Side-chain changes in a minibinder against a Cordycipitaceae cell wall galactomannoprotein

The target was a cell wall galactomannoprotein from Cordycipitaceae: MRLLGLFSVFGLLVAAKAADFQTVRDDIANISAVLQHLDTDAKGIQAGSVGIARSLQLEVDSVQVHKLLLSTTGDTKAAPPFEDHSIDVGGDFLNLQPVINGLLKTITDLQPNLKELSPVVLAILYQLKQDSDVLGKEVAGKLSADFQTVAQQVLGEIDDQFNTAITTFGGKKT

The starting design was a 73-residue minibinder: MTKEELLKKLFSQLGVDWSDDFYKNLAEDMNVDSKKKLISYAKEYKKEINSDPEANKEFDKELDEILEEYEKQ

Predicted structure:
């Protein structure tokens, strides 16, 4: 039995496409949008029990970032090297840096408001830092050689911002 | 039930599913007091996002059972 003919027909009808640079660009844009939404939610947190209860919305929404980082890592692994598209994907990833750092600063500034939930905040920060490290290494591995020095600098700066937030909440650097 | 399993059960009541490493890290840092605070705030959060009083009573009951199990450890 030959499934190749059936696969070819469904491949055309489903318009299935293997992950490529555009898949990764779309994924990075989705990550940026969710991070900006989290930043807006974080900035709405106020002192007191109402503010702390609202902070659980932040923890719930952080799962979406975790899942997006994992799926983006998978898409990046499946994608061929970006080659001539490295400037586009690399640019998108570079533009993600101020979004990540802005959110991490917002969370760090909220430590007095969130300190009773520090264990939850720390667990989130550890997980998202790990997810970001893995994704960043996968993206860098698909960028052309010209982008490697800048990619490593960006990854180091993101790691430093995560570790600043982690130590602010009483955790240890990773 | 381990502390990790109790925390996973708690977060599934919040409608979220983290990786196993999240629960391991969280269990290492949580104690009875921080668990009580989390459960109290989860009840408040649920009431803010859901107006069904029967569902909210059931949510509170399940969280109280999780806390009771945690306190036995």
């Amino acid at each position: 039995m030959r499934l190749l003919g059936l696969f070819s027909v469904f491949g055309l009808l489903v318009a299935a496409k293997a992950a490529d640079f555009q898949t990764v660009r779309d994924d990075i844009a989705n990550i940026s949008a969710v991070l900006q939404h989290l930043d807006t939610d974080a900035k709405g947190i106020q002192a007191g029990s109402v503010g702390i209860a609202r902070s659980l919305q932040l923890e719930v929404d952080s799962v979406q970032v975790h899942k997006l980082l994992l799926s983006t890592t998978g898409d990046t692994k499946a994608a061929p090297p970006f080659e001539d598209h490295s400037i586009d994907v690399g640019g998108d990833f570079l533009n993600l840096q101020p979004v990540i750092n802005g959110l991490l600063k917002t969370i760090t500034d909220l430590q007095p408001n969130l300190k009773e939930l520090s264990p939850v905040v720390l667990a989130i920060l550890y997980q998202l830092k790990q997810d970001s490290d893995v994704l960043g290494k996968e993206v860098a591995g698909k960028l052309s050689a010209d982008f490697q020095t800048v990619a490593q600098q960006v990854l180091g700066e993101i790691d430093d911002q995560f570790n600043t937030a982690i130590t602010t909440f009483g955790g240890k650097k990773t | 039930m381990t502390k990790e399993e109790l925390l996973k059960k708690l977060f599934s009541q919040l409608g979220v599913d983290w990786s196993d490493d999240f629960y391991k890290n969280l269990a290492e840092d949580m104690n009875v007091d921080s668990k009580k605070k989390l459960i109290s705030y989860a009840k408040e959060y649920k009431k803010e996002i859901n107006s069904d009083p029967e569902a909210n009573k059931e949510f509170d009951k399940e969280l109280d059972e999780i806390l009771e199990e945690y306190e036995k450890q």

The site was a largely helical surface of the target, where nonpolar Leu56, Val63, Leu117, Pro119, Val120, Ala123 and Ile124 lay among polar Gln57, Glu59, Glu116 and Gln127. The binder met it mainly through its second and third helices and the loop carrying Trp18. All structures and effects described here were predicted by computation, and none was verified by measurement.

The first change, E48K, was predicted to weaken binding greatly. Binder Glu48, in the third helix, had grazed target Val50, Ala53 and Arg54, whereas lysine brushed only Val50 and Ala53. Reversing the charge near the arginine may have introduced repulsion.

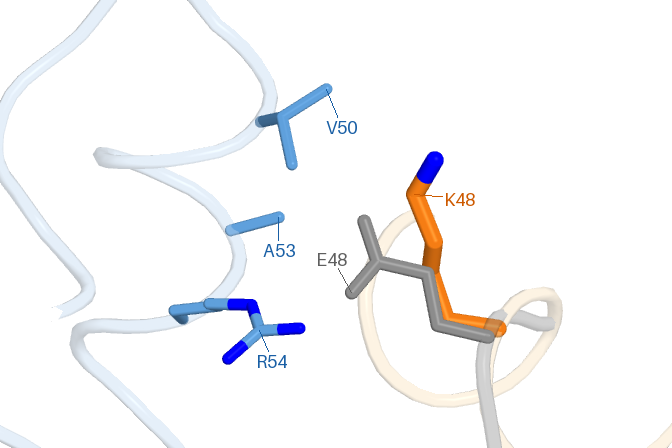
E48K, with the old side chain in gray, the new one in orange, and target Val50, Ala53 and Arg54 in blue. Each close-up shows one of several predicted models, with close polar atoms joined by dashes; the text goes by what most predictions agree on, which may be fewer bonds.

What S34Y did to predicted binding, relative to the incumbent (the best design so far), was reduce it. Third-helix Ser34 had hardly reached target Pro119, while tyrosine lay against target Pro119 and Val120 and hydrogen-bonded to the Glu116 backbone. However, binder Asp29, Met30 and Lys37 lost packing, suggesting that the ring displaced its neighbors.

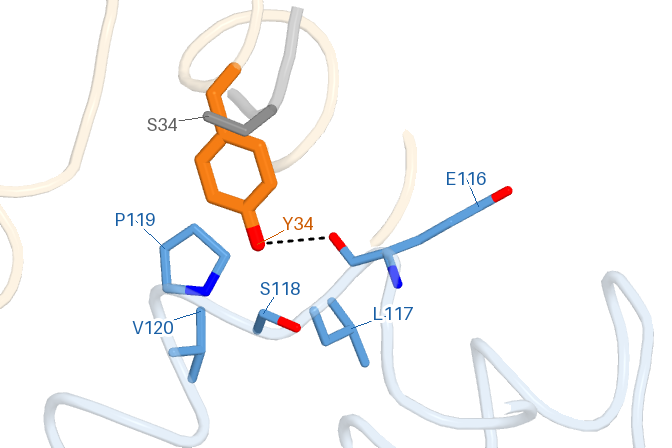
S34Y beside target Glu116, Pro119 and Val120.

For W18H+F22W, the direction of computed binding was sharply downward. Binder Trp18 had spanned target Ser62, Val63, His66, Ile124 and Gln127; histidine kept only Val63 and added a hydrogen bond to Glu59. In the second helix, Trp22 gained target Glu59 and Gln127 but gave up Ile124. Uncovering nonpolar surface was a plausible cost of the pair.

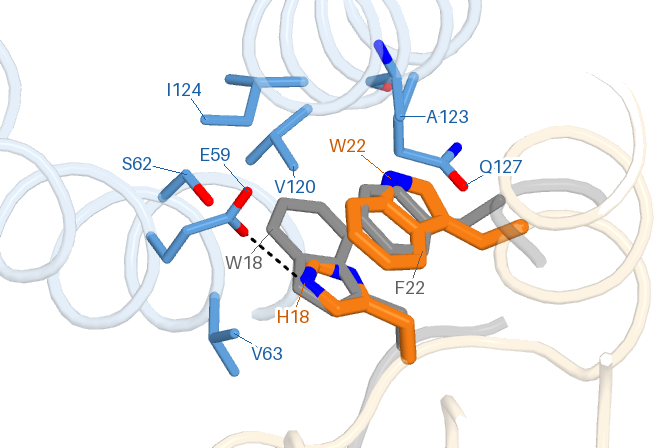
W18H+F22W among target Glu59, Val63, Ala123, Ile124 and Gln127.

L38A produced much weaker modelled binding. Third-helix Leu38 had rested on target Leu117 and Val120, and the variant could not be placed reliably on the target. Alanine was probably too short to cover this hydrophobic patch.

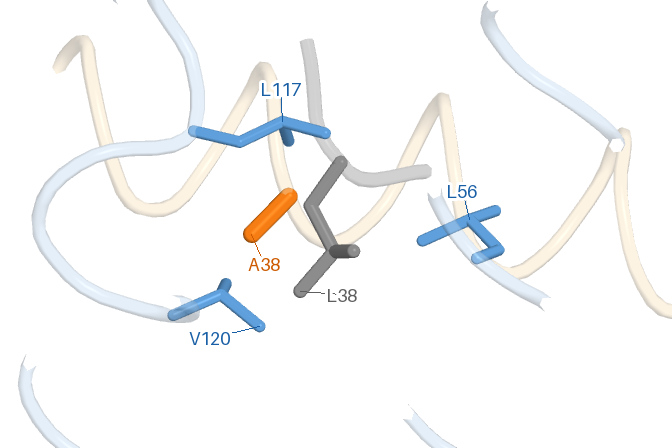
L38A near target Leu56, Leu117 and Val120.

With L26Y, expected affinity worsened considerably. Second-helix Leu26 had covered target Pro119, Val120 and Ala123. Tyrosine lost Pro119, and binder Leu38 came away from target Leu117 and Val120, as though the larger ring had propped the surfaces apart.

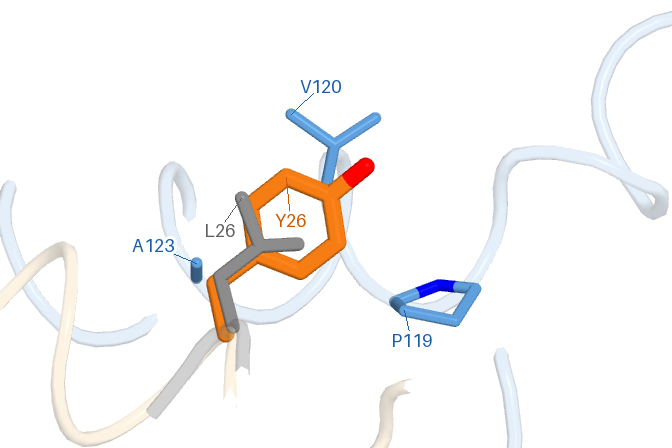
L26Y facing target Pro119, Val120 and Ala123.

Next came F11L+E48Q, which greatly worsened predicted binding. First-helix Phe11 had touched target Val120, and binder Glu48 had lain near target Arg54. The variant had no dependable bound arrangement, and the effects of losing the ring and the charge could not be separated.

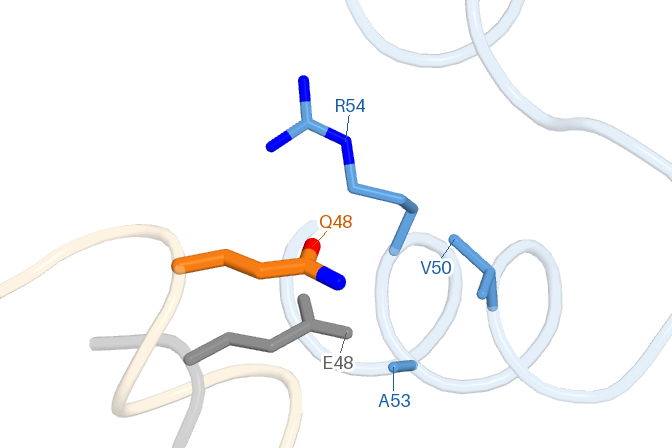
E48Q near target Val50, Ala53 and Arg54.

Relative to the incumbent, K37D+K47R reduced computed binding severely. In the third helix, Lys37 had formed a salt bridge with target Glu116, while Lys47 had no stable contact. The variant's placement was uncertain, but setting one acid against another seemed the likelier cause.

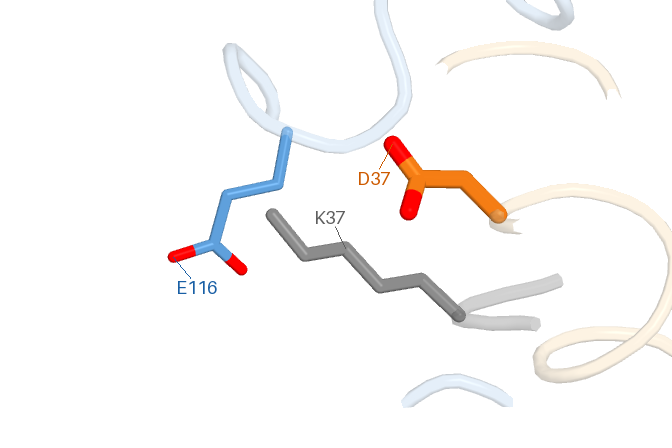
K37D beside target Glu116.

Y45E sent modelled binding steeply downward. Third-helix Tyr45 had lain across target Leu56 and Gln57 and hydrogen-bonded to the latter. Glutamate touched target Ala53 and Leu56 but lost Gln57, and its charge presumably suited those nonpolar residues poorly.

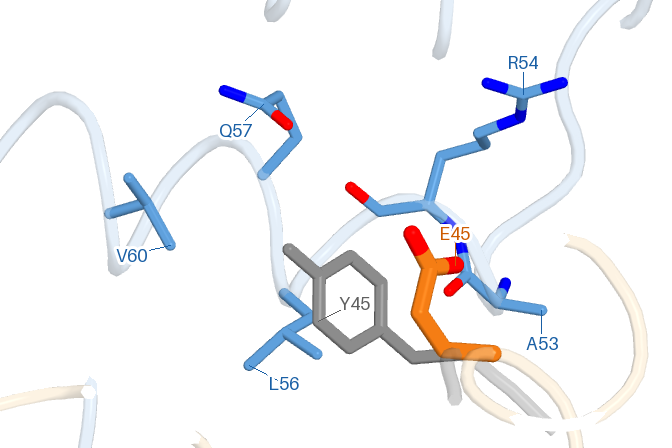
Y45E with target Ala53, Leu56 and Gln57.

What D21F produced was much tighter predicted binding. Second-helix Asp21 had only skimmed target Gln127 and Gln130, whereas phenylalanine packed against both and against Tyr126. The ring probably buried surface that the short, charged side chain had left open, since even polar residues offer faces for packing. This variant became the incumbent.

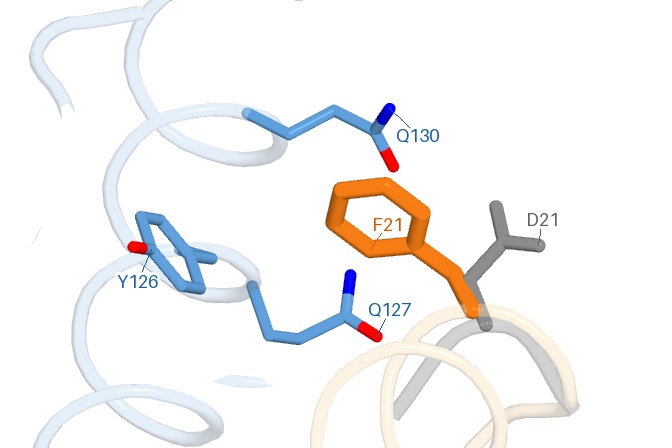
D21F with target Tyr126, Gln127 and Gln130.

With F11V+F21M, expected affinity worsened greatly. The changes removed the binder rings that had met target Val120 and the patch around Tyr126, and no trustworthy complex emerged. Either loss could have been responsible.

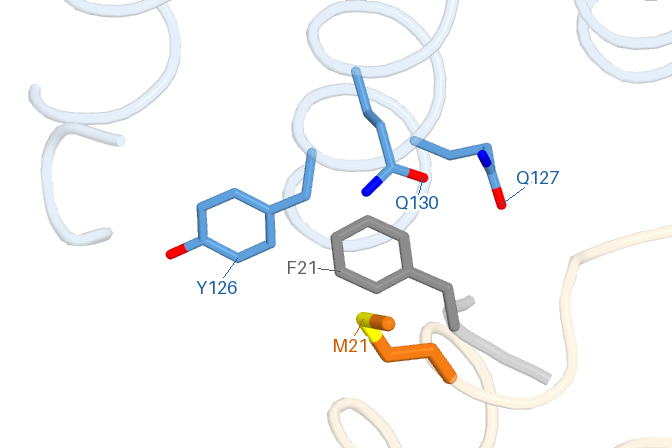
F21M, laid onto the earlier design's pose, with target Tyr126, Gln127 and Gln130.

The next variant, D29E+K37Q, was predicted to bind less well. Second-helix Glu29 kept target Pro119 and reached Leu122, while binder Gln37 still touched target Glu116 but could not form the salt bridge. As with K37D+K47R, the result suggested a role for the positive charge, although neither variant isolated it.

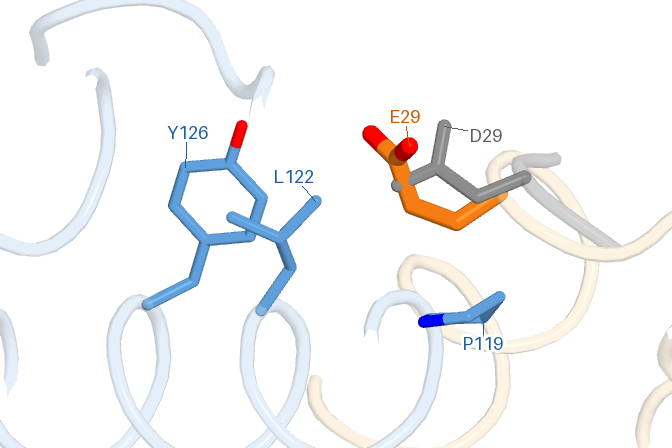
D29E near target Pro119, Leu122 and Tyr126.

What F22W alone did to computed binding was reduce it sharply. Binder Phe22 had fitted against target Ala123 and Ile124, and with tryptophan the binder found no convincing position. The space apparently suited the smaller ring.

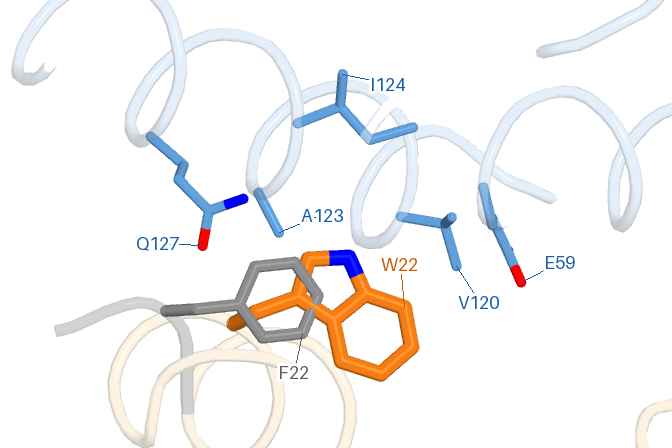
F22W among target Glu59, Ala123, Ile124 and Gln127.

For F11Y+F22I, predicted binding moved far downward. The pair added a hydroxyl to the binder ring near target Val120 and put a branched side chain in place of the ring on target Ala123 and Ile124. Without a reliable complex, contacts could not show which mattered.

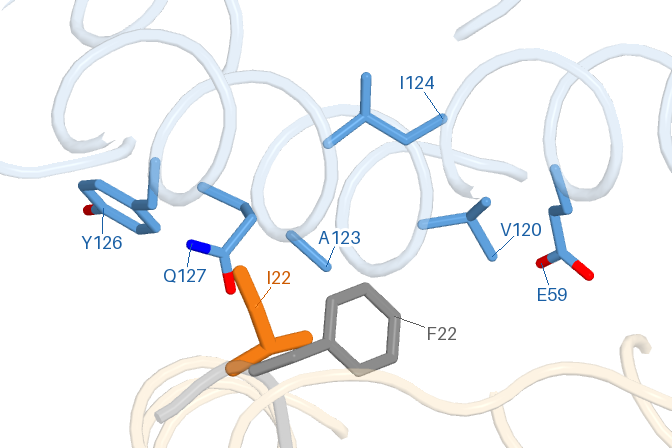
F22I among target Val120, Ala123 and Ile124.

L38H+E44I produced tighter modelled binding. Binder His38 kept leucine's contacts with target Leu117 and Val120 and added a hydrogen bond to Glu59. Further along the third helix, Glu44 had made no lasting contact, whereas Ile44 settled on target Ser49, Val50 and Ala53. The polar bond, the added nonpolar packing or both may have helped, and the pair joined D21F in the incumbent.

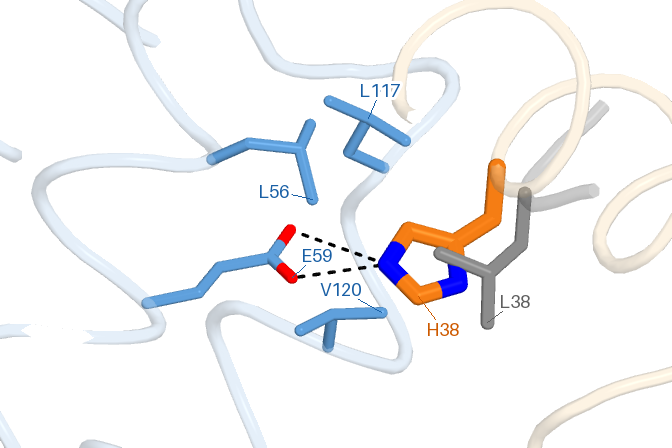
L38H with target Leu56, Glu59, Leu117 and Val120.

With H38Y, expected affinity worsened. Tyrosine preserved histidine's contacts, including the hydrogen bond to target Glu59, and reached target Leu56, which binder Ala42 no longer touched. Crowding was possible, but the contacts did not clearly explain the decline.

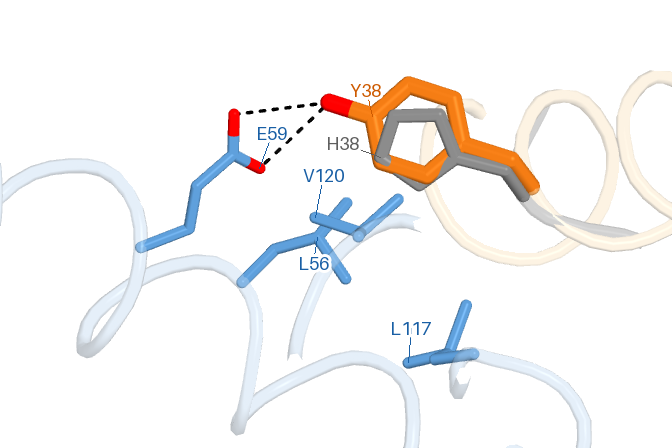
H38Y with target Leu56, Glu59, Leu117 and Val120.

Then came W18Y+S19N, which greatly weakened predicted binding. In the binder's loop, Trp18 had bridged the target surfaces around Val63 and Ile124, and Ser19 had hydrogen-bonded to target Gln127. The variant's position was unresolved. A smaller ring may have failed to span the gap, though Trp18 was never changed alone.

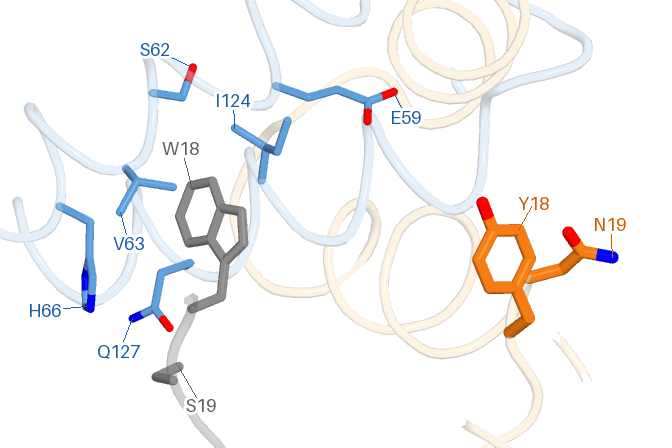
W18Y+S19N, laid onto the earlier design's pose, with target Ser62, Val63, His66, Ile124 and Gln127.

Y41H did essentially nothing to computed binding. Like tyrosine, histidine at this third-helix position touched target Ile52, Ala53 and Leu117 and hydrogen-bonded to Glu116, which apparently sufficed. Its contact with target Ser49 lapsed, as did the salt bridge from binder Lys37, suggesting that the bridge was dispensable here. The incumbent kept Tyr41.

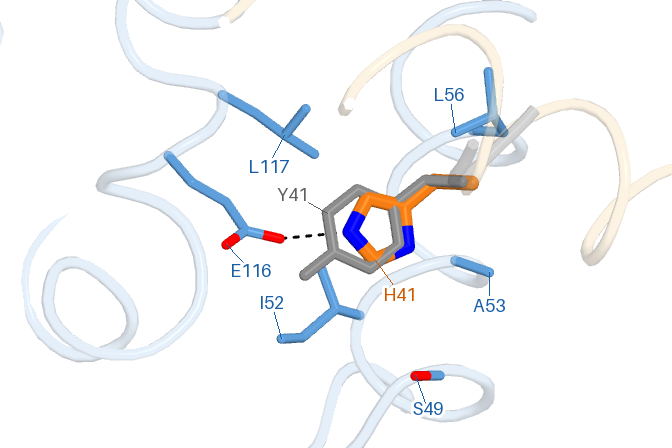
Y41H among target Ser49, Ile52, Ala53, Glu116 and Leu117.

For M30E+H38Y, the direction of modelled binding was downward. Binder Met30, in a loop, had leaned on target Pro119, and glutamate gave up that contact. Binder Tyr38 again hydrogen-bonded to target Glu59. Because H38Y alone had also fared worse, any cost of M30E remained unclear.

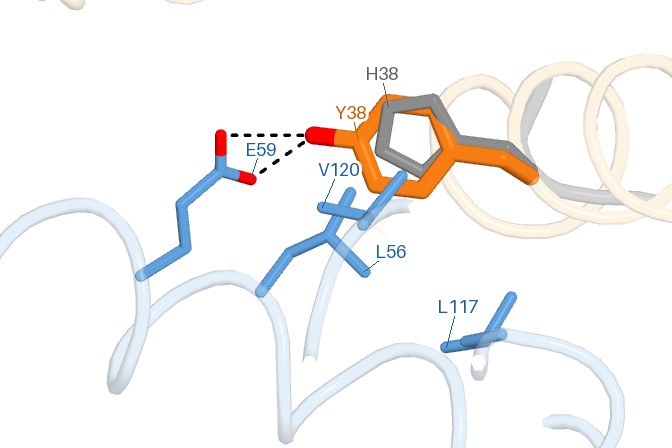
H38Y in the paired variant, with target Leu56, Glu59, Leu117 and Val120.

The best design overall carried D21F+L38H+E44I and was predicted to bind far better than the start, with a confidently modelled interface: MTKEELLKKLFSQLGVDWSDFFYKNLAEDMNVDSKKKHISYAKIYKKEINSDPEANKEFDKELDEILEEYEKQ

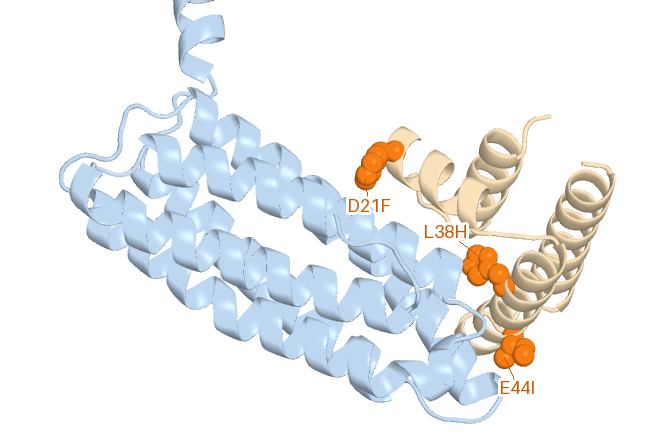
The whole final complex, with the target in pale blue, the binder in pale orange and the side chains changed by D21F+L38H+E44I as orange spheres.

Taken together, the predictions favored a binder with closely fitted aromatic and nonpolar side chains: Trp18 between target Val63 and Ile124, Phe21 against Tyr126, Gln127 and Gln130, Phe22 and Leu26 around Ala123, and Tyr45 on Leu56 and Gln57. In the third helix they favored rings that both packed and hydrogen-bonded, namely tyrosine or histidine at 41 toward target Glu116 and histidine at 38 toward target Glu59, the latter tested together with isoleucine at 44. They also supported keeping binder Glu48 and, on the evidence of paired changes only, Phe11 and Lys37. They disfavored bulkier rings at binder positions 22, 26 and 34, alanine or tyrosine at 38, glutamate at 45, and lysine at 48 beside target Arg54.